# Shaping an antibody against a TfoX/Sxy family protein

The surface this antibody came to cover is a patch of helices and loops on a TfoX/Sxy family protein from Rhodobacterales. It is rich in aspartates, with a few alanines, leucines and a phenylalanine among them.

Target sequence: MSLSDGDIAFAVDLFADLGALTTRKMFGGMCLYHDGTVFALQSSDGRLYLKTKDPIGLFDSQTDQFHNMPYYAVPEDLLDDPDAACAAARTALMALA

Starting antibody Fv: VH: QVQLQQPGAELVKPGASVKLSCKASGYTFDENRMNWVKQRPGQGLEWIGNIHPRNGRTNYNEKFKRKATLTVDTSSSTAYMQLSSLTSDDSAVYYCVRDDLVNPGKVYWGQGTLVTVSA VL: DIVMTQAAPSVSVTPGESVSISCRSSKSLQLRKNYDRLYWFLQRPGQSPQLLIYRGSRRGSGVPDRFSGSGSGTAFTLRISRVEAEDVGVYYCLQYSKGRATFGAGTKLELK

In silico complex, binder last:
């Protein structure tokens, strides 16, 4: 499967309030960047992951890991709550710095 | 330490409007939503809605959509709820409640404002 | 809209014994194993509500382990062991999803 334009638009809209978003197709899907720092991955089936060393601290849950990479699935309740999704992304970005 | 300061009471006349305040301290005001909850005397809790100070986005319980208007003033770290066209059914305690978008186990309640609608 | 139902308006318990309070939702609140968008609050007489349980089963900060939440999907239970006089009050369940919340009607705990 490959990402549709609709999948990409959903991901960009979800994180829009972060600002300074760019994307690049990578890993069979797409990576999202904030101000040049990669923070999220969308896999080819459209599933979203955040980059984190501490998924339990970020999501209060060990969500599914994207292969063996430091990307963990965004809980489904965040996918229709952009404010919560952006708050999680900001937390993940601050921890990467 | 997180604190939500609300006035203790408001006495208002039927048909008027009132603007309730909730002054927040002890955290960065724009990081978390502010919720409002109604409790009539001797009755249960009703969620009215919330506002996210960072972007002004609101969610309303449909029951309150034409009754309540939520706003914020980020410069004073204060959330507001305006109640319009007051009737005796609006007589209640109104709480502000900060949720936590990152740590859902950290929920903080104000002490509540008693609104009394009386001629 | 999700409806939250607490069928018992009150429960009575002998001090030192255990009691359970039930809550049902009209739609599943489960996101994954051990993660439900469900909260429990206690409102003691004359006080603001206080968080007891979040995500169905996790205790809030400072909440004694006598309080435990269980259940998933559409049926949830708050269990209170070794009930004390301080536990008297009204217990509310709450769902919180998609930035929106709904309370149950509350269940009053009384001592026998």
């Amino acid at each position: 499967m490959s990402l549709s334009d609709g999948d990409i638009a959903f991901a960009v809209d979800l994180f829009a309030d972060l600002g300074a978003l760019t994307t690049r197709k990578m890993f069979g899907g797409m990576c999202l960047y904030h101000d040049g720092t990669v923070f999220a991955l969308q896999s080819s089936d459209g599933r979203l992951y955040l980059k984190t060393k501490d998924p339990i601290g970020l999501f209060d849950s060990q969500t599914d890991q994207f292969h063996n990479m430091p990307y963990y699935a965004v809980p489904e309740d965040l996918l229709d709550d952009p404010d919560a999704a952006c708050a999680a992304a900001r937390t993940a970005l601050m921890a990467l710095a | 330490q997180v604190q939500l300061q609300q006035p203790g009471a408001e006495l208002v006349k039927p048909g008027a409007s009132v603007k309730l305040s909730c002054k927040a301290s002890g955290y960065t005001f724009d990081e978390n939503r502010m919720n409002w909850v109604k409790q009539r005397p001797g009755q249960g809790l009703e969620w009215i809605g919330n506002i996210h100070p960072r972007n002004g986005r609101t969610n309303y319980n449909e029951k309150f959509k034409r009754k309540a208007t939520l706003t914020v003033d980020t410069s004073s770290s204060t959330a507001y709820m305006q109640l319009s066209s007051l009737t005796s059914d609006d007589s209640a305690v109104y709480y502000c409640v900060r949720d936590d978008l990152v740590n859902p186990g950290k929920v903080y309640w104000g002490q509540g404002t008693l609104v009394t609608v009386s001629a | 809209d999700i409806v939250m139902t607490q069928a018992a308006p009150s429960v009575s318990v002998t001090p030192g014994e255990s009691v359970s309070i039930s809550c049902r939702s009209s739609k599943s609140l489960q996101l994954r194993k051990n993660y439900d968008r469900l909260y429990w609050f206690l409102q003691r007489p004359g006080q603001s509500p206080q968080l007891l349980i979040y995500r169905g089963s996790r205790r809030g900060s400072g909440v004694p382990d006598r309080f435990s939440g269980s259940g998933s999907g559409t049926a949830f239970t708050l269990r209170i062991s070794r009930v004390e006089a301080e536990d008297v009050g009204v217990y509310y369940c709450l769902q919180y999803s998609k930035g929106r919340a709904t309370f149950g009607a509350g269940t009053k705990l009384e001592l026998k």

Numbering is sequential along each chain. Antibody residues are labelled heavy or light, and unlabelled residues belong to the target. All structures and binding effects here were computed, and only experiments could confirm them. Each design was made from the best so far, called the parent.

## 1. Heavy H52F, L101P and N103R

Heavy H52F, L101P and N103R greatly improved predicted binding, and this design became the parent. The starting antibody could not be placed reliably on the target. Now heavy F52 in CDR-H2 rested against D83, and heavy P101 in CDR-H3 against A84. Heavy R103 lay along L58, F59 and D60 and hydrogen-bonded to the G57 backbone, a job suited to arginine's long stem and polar tip. The three contributions could not be separated.

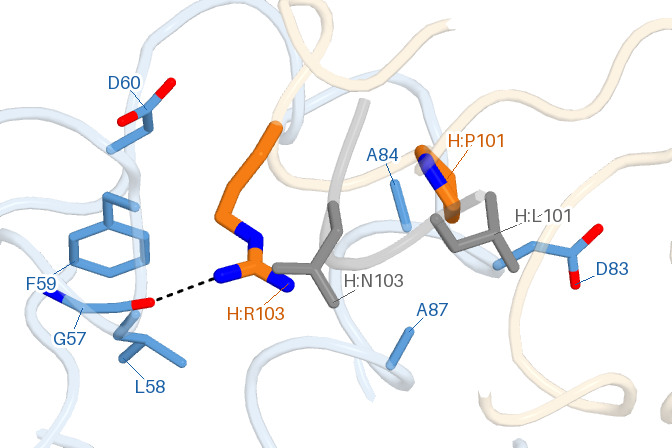
Heavy L101P and N103R near G57–D60 and A84, with old side chains in gray, new ones in orange and target residues in blue. In every panel, a dashed line is a polar contact in that particular model; the text goes by what most predictions agree on, which may be fewer bonds.

## 2. Light Y54L and Y96R

Predicted affinity increased with light Y54L in the framework and light Y96R in CDR-L3, and both were kept. Neither new side chain held a steady contact, and the light Y54 hydrogen bond to D60 disappeared. The benefit may have been indirect, since salt bridges appeared from light R58 to D60 and from heavy R33 to D83, while light R32 no longer sat near the like-charged R47.

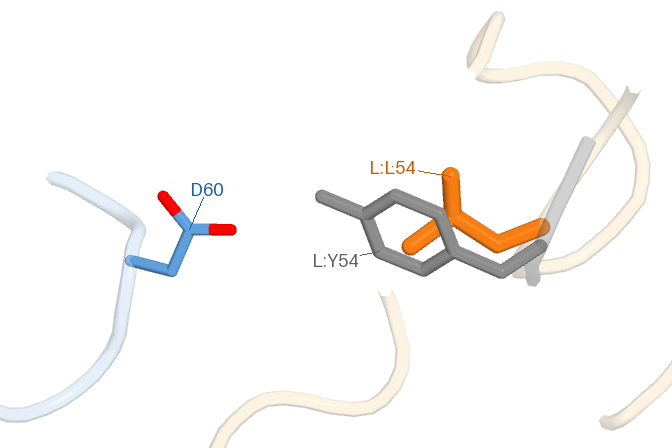
Light Y54L beside target D60.

## 3. Heavy P101G, light R37K and K98T

Combining heavy P101G with light R37K and K98T sharply reduced predicted binding. Glycine only grazed A84, where proline had nestled, and may have loosened CDR-H3. Light K37 in CDR-L1 kept the D80 salt bridge but lost contact with D77, and the shorter light T98 hardly reached D80.

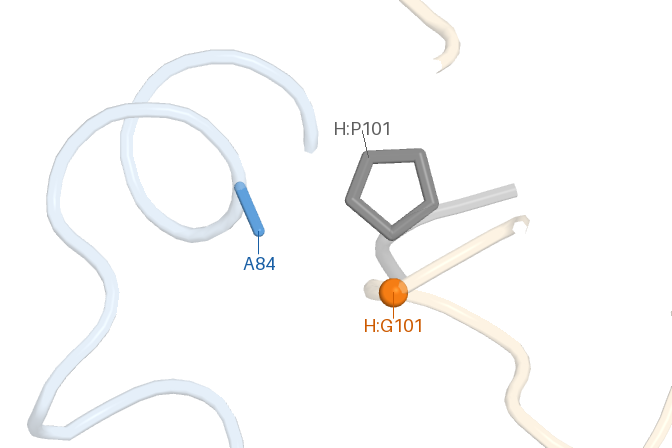
Heavy P101G next to target A84.

## 4. Heavy R54Q and R103M, light R37N

Predicted affinity was far lower with heavy R54Q, heavy R103M and light R37N, and no reliable complex emerged. In the parent, these arginines had met R90, the L58–D60 stretch, and D77 and D80, respectively. Losing so much positive charge plausibly hurt against an acidic surface.

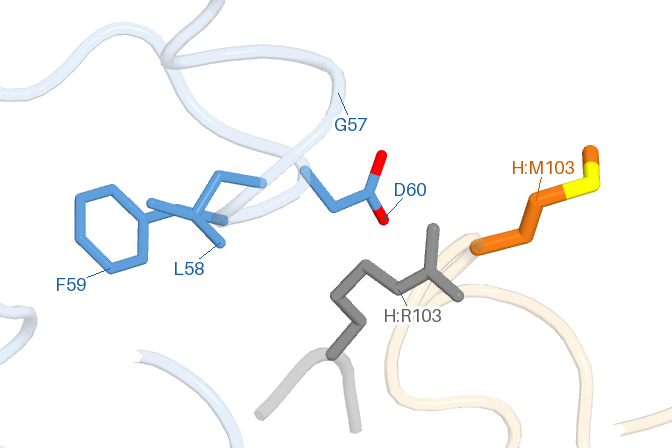
Heavy R103M overlaid on the parent's pose, beside target G57–D60.

## 5. Heavy R54E and R103N

Heavy R54E with heavy R103N also greatly reduced predicted binding, leaving the antibody's placement uncertain. Glutamate might in principle have turned repulsion from R90 into attraction, but no benefit showed. Asparagine was probably too short to replace arginine along L58, F59 and D60.

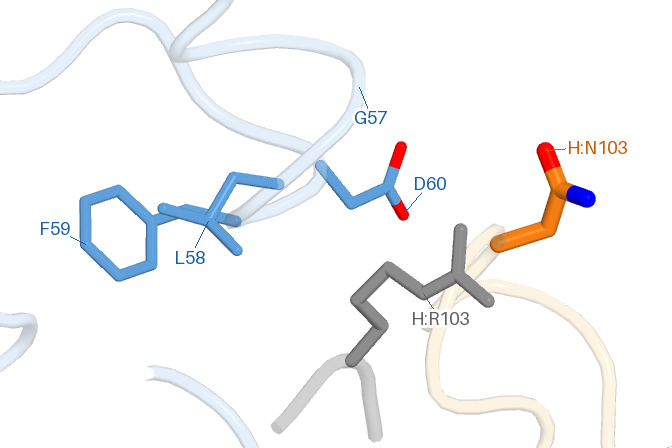
Heavy R103N superimposed on the parent's pose, near target G57–D60.

## 6. Heavy F52H and R103N

The reversions heavy F52H and R103N caused a large decrease in predicted affinity. Without the side chains that had covered D83 and L58–D60, no convincing binding mode remained. Heavy P101 and the new light chain residues were apparently not enough by themselves.

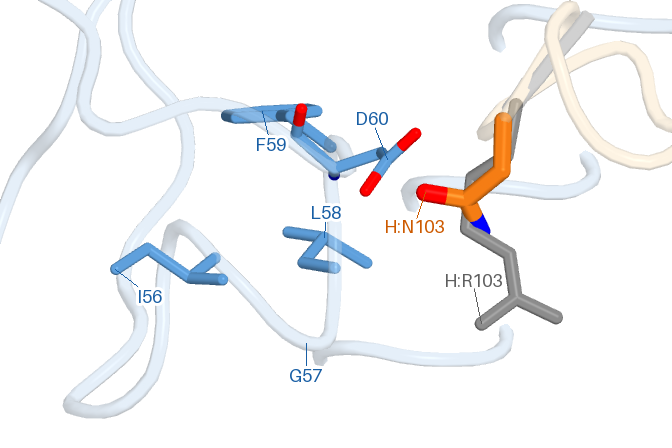
Heavy R103N with target residues I56–D60.

## 7. Heavy V102T, light R37K and Y39T

With heavy V102T, light R37K and light Y39T, predicted binding was reduced. Heavy V102 had sat against F59, A87 and A88, whereas threonine touched L58 and A88. The two are similar in shape, but a hydroxyl likely suits this nonpolar spot less well. Light K37 preserved the D77 and D80 contacts, and light T39 lost only a glancing touch on D77.

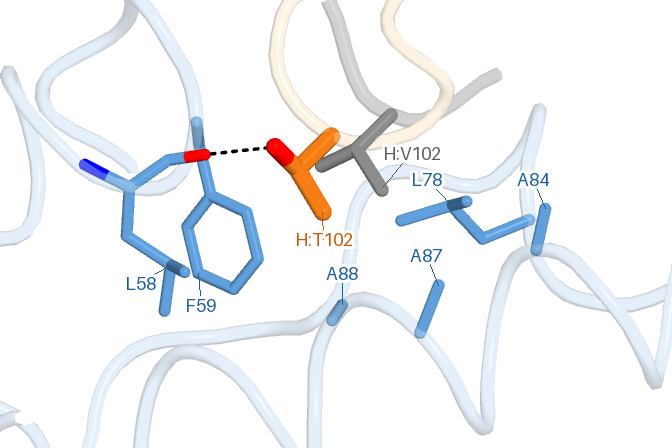
Heavy V102T among target L58, F59, A87 and A88.

## 8. Heavy P101R, light Y35R

Predicted affinity decreased after heavy P101R and light Y35R. Both arginines found acids, with heavy R101 bridging to D80 and D81 and light R35 to E76. However, the light Y35 contacts with D77 were lost, heavy V102 left A87, and heavy R103 lost its G57 hydrogen bond. Extra salt bridges seemingly could not make up for a poorer fit.

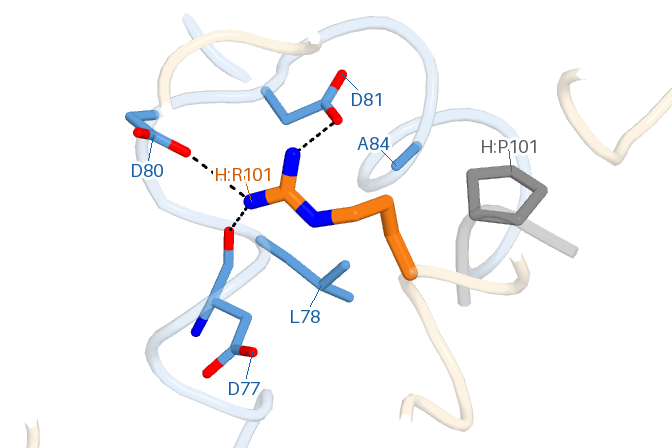
Heavy P101R near target D77, D80, D81 and A84.

## 9. Heavy F52I, light S97H

Heavy F52I and light S97H gave much lower predicted affinity. Isoleucine still touched D83, and histidine gained a hydrogen bond to D80, which serine had only brushed. Heavy V102 lost contact with A87, but the contacts do not explain so large a drop.

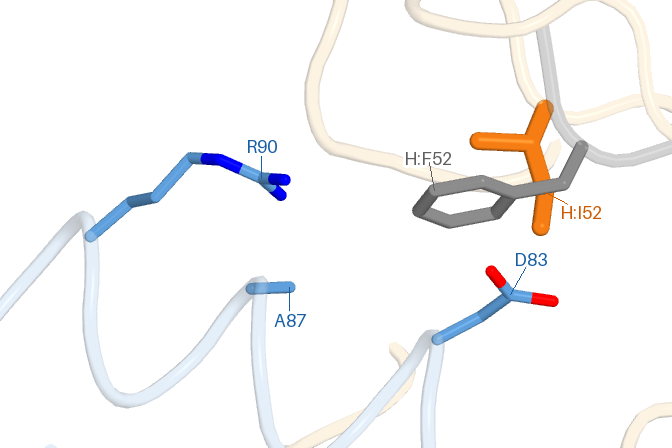
Heavy F52I with target D83, A87 and R90.

## 10. Heavy G105S, light Y35N and R58N

Predicted binding was strongly reduced by heavy G105S with light Y35N and R58N. Heavy S105 gained hydrogen bonding to D60, but neither asparagine engaged the target. Losing the light Y35 grip on D77 and the light R58 salt bridge to D60 probably outweighed that gain.

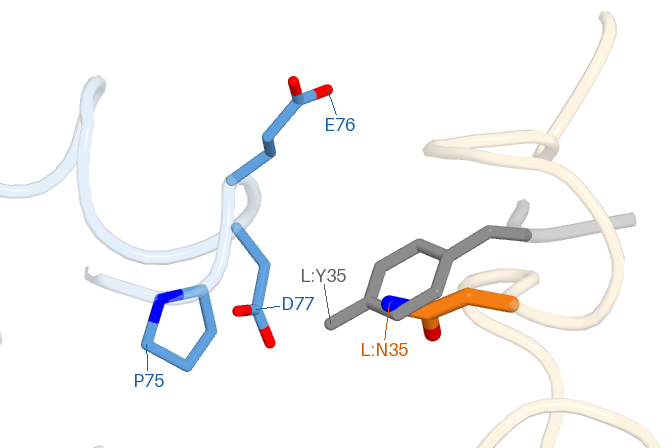
Light Y35N beside target P75, E76 and D77.

## 11. Heavy R33Y and D99H

Heavy R33Y and D99H improved predicted binding, and this design replaced design 2 as the parent. In CDR-H1, heavy R33 had formed salt bridges with D81 and D83, while tyrosine leaned against D81 and hydrogen-bonded to it. Light R96 also gained a salt bridge to D81, although heavy R103 lost its G57 bond. Heavy position 99 had no steady target contact before or after, but removing its negative charge may have helped near so many acids.

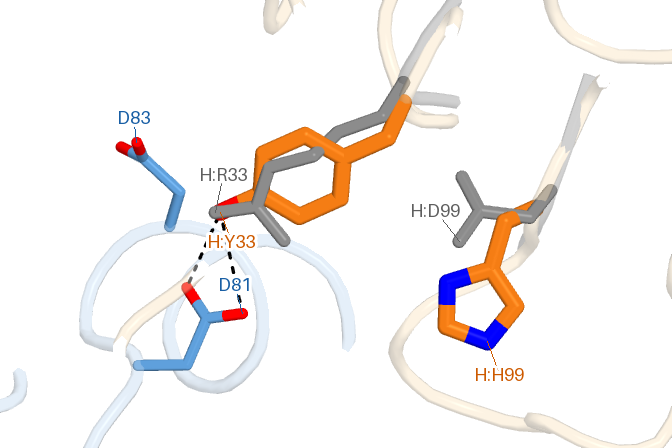
Heavy R33Y and D99H with target D81 and D83.

## 12. Heavy R54F, light L31P

Compared with the new parent, heavy R54F plus light L31P had lower predicted affinity. Phenylalanine stayed against R90 and removed the like-charge pairing. Light L31, though, had lain across E76 and D77, and proline only skimmed E76. That lost packing may have been the cost, along with light K33 approaching the positive R47.

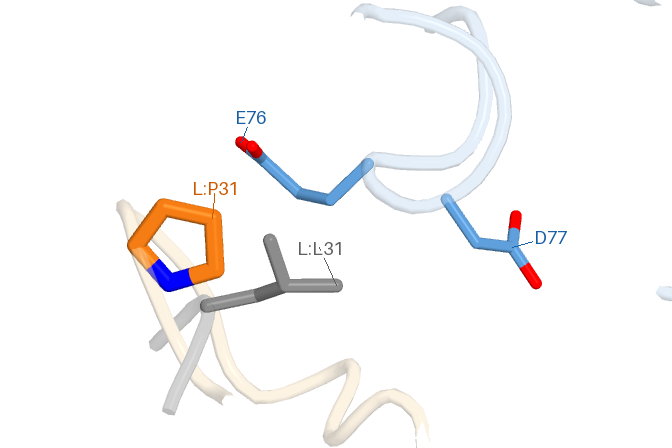
Light L31P next to target E76 and D77.

## 13. Heavy Y33L and R103I

Predicted affinity decreased steeply with heavy Y33L and R103I, and the complex could no longer be modelled reliably. Leucine cannot supply tyrosine's hydrogen bond to D81, and isoleucine lacks arginine's reach and charge beside D60. Hydrophobic bulk alone appeared insufficient at one or both sites.

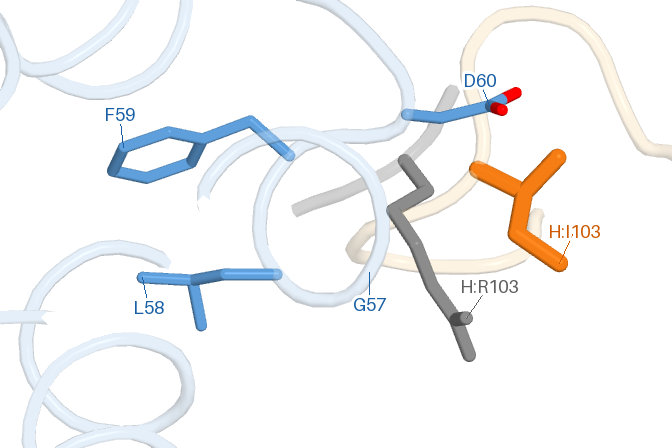
Heavy R103I laid over the parent's pose, with target G57–D60.

## 14. Heavy R54T and V102T

Heavy R54T and V102T left predicted binding greatly reduced, with no dependable placement. The original residues had contacted R90 and the A87–A88 pair, respectively. As in design 7, a polar group may have been unwelcome by the alanines, though neither design tested heavy V102T alone.

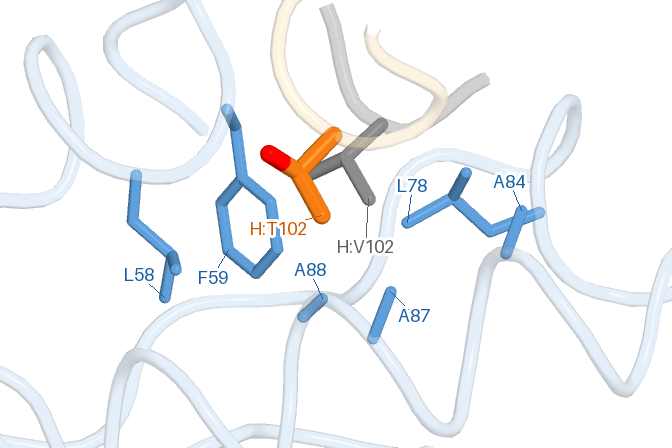
Heavy V102T near target F59, A84, A87 and A88.

## 15. Heavy Y33R, F52H and R103N

Restoring starting residues through heavy Y33R, F52H and R103N made predicted affinity far lower. The parent's contacts with D81, D83 and L58–D60 gave way to an uncertain arrangement. Earlier parents had tolerated heavy R33, so the other two reversions, already seen in design 6, were the likelier cause.

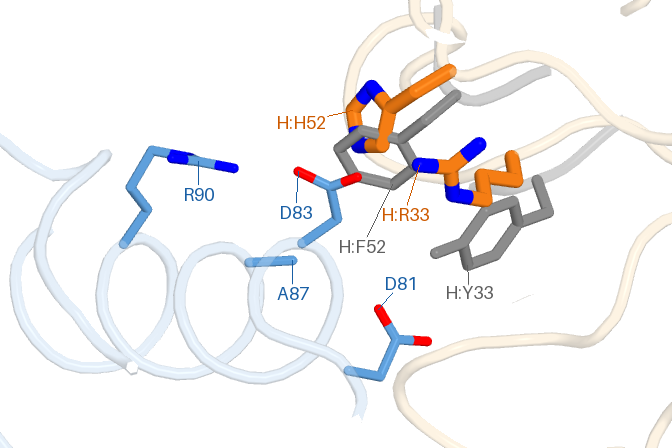
Heavy Y33R and F52H overlaid on the parent's pose, near target D81, D83, A87 and R90.

## 16. Heavy P104G, light Y35F

Heavy P104G together with light Y35F reduced predicted binding. Phenylalanine sat against P75 and D77 but lacked the hydroxyl that had bonded to D77. Heavy P104 had only grazed D77, so glycine may have mattered more by making the loop flexible.

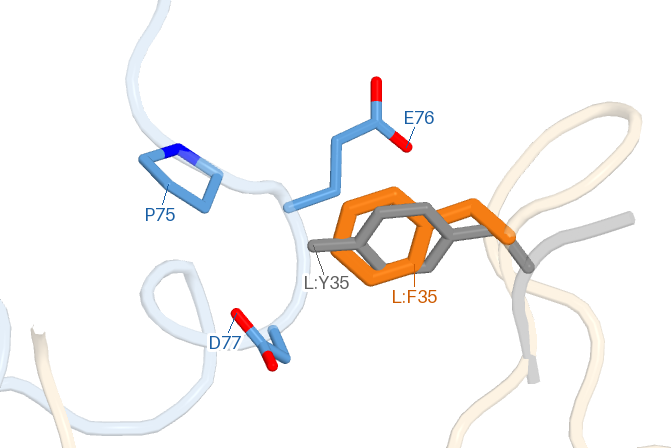
Light Y35F alongside target P75, E76 and D77.

## What this target wants from a binder

Design 11 was the best overall, with far higher predicted affinity than the start and a confidently modelled interface. It carried heavy R33Y, H52F, D99H, L101P and N103R, plus light Y54L and Y96R.

Final sequence: VH: QVQLQQPGAELVKPGASVKLSCKASGYTFDENYMNWVKQRPGQGLEWIGNIFPRNGRTNYNEKFKRKATLTVDTSSSTAYMQLSSLTSDDSAVYYCVRHDPVRPGKVYWGQGTLVTVSA VL: DIVMTQAAPSVSVTPGESVSISCRSSKSLQLRKNYDRLYWFLQRPGQSPQLLILRGSRRGSGVPDRFSGSGSGTAFTLRISRVEAEDVGVYYCLQRSKGRATFGAGTKLELK

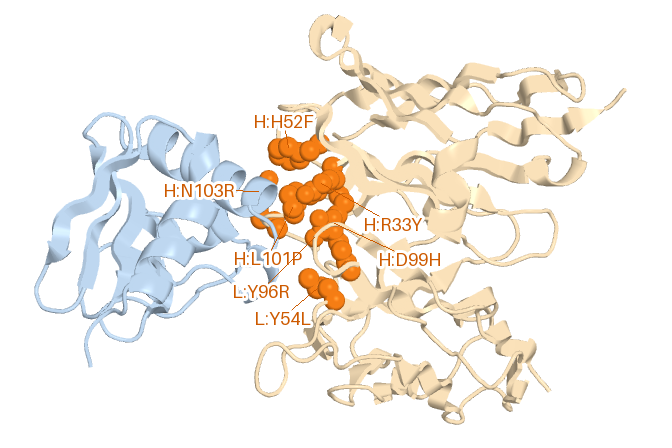
The whole final complex, with the target in pale blue, the antibody in pale orange and side chains changed from the start as orange spheres.

The predictions favor a CDR-H3 with compact nonpolar residues, heavy P101 and V102, against A84, A87 and A88, followed by a long, positive heavy R103 across L58–D60. Every design lacking that arginine failed to settle reliably on the target, although it was never changed alone.

Around this core, they favor aromatic rings and positive charges facing the acids. Heavy F52 covered D83, while heavy Y33 and light Y35 offered both a ring and a hydroxyl to D81 and D77. Heavy R57 and light R32, R37, R55, R58 and R96 supplied salt bridges, and heavy E31 paired with the basic R90.

Because mutations came in groups, the warnings are inferences. The predictions argue against swapping CDR-H3 prolines for glycine, making heavy position 102 polar, stripping rings or hydroxyls from the contacting aromatics, and adding salt bridges at the expense of close packing.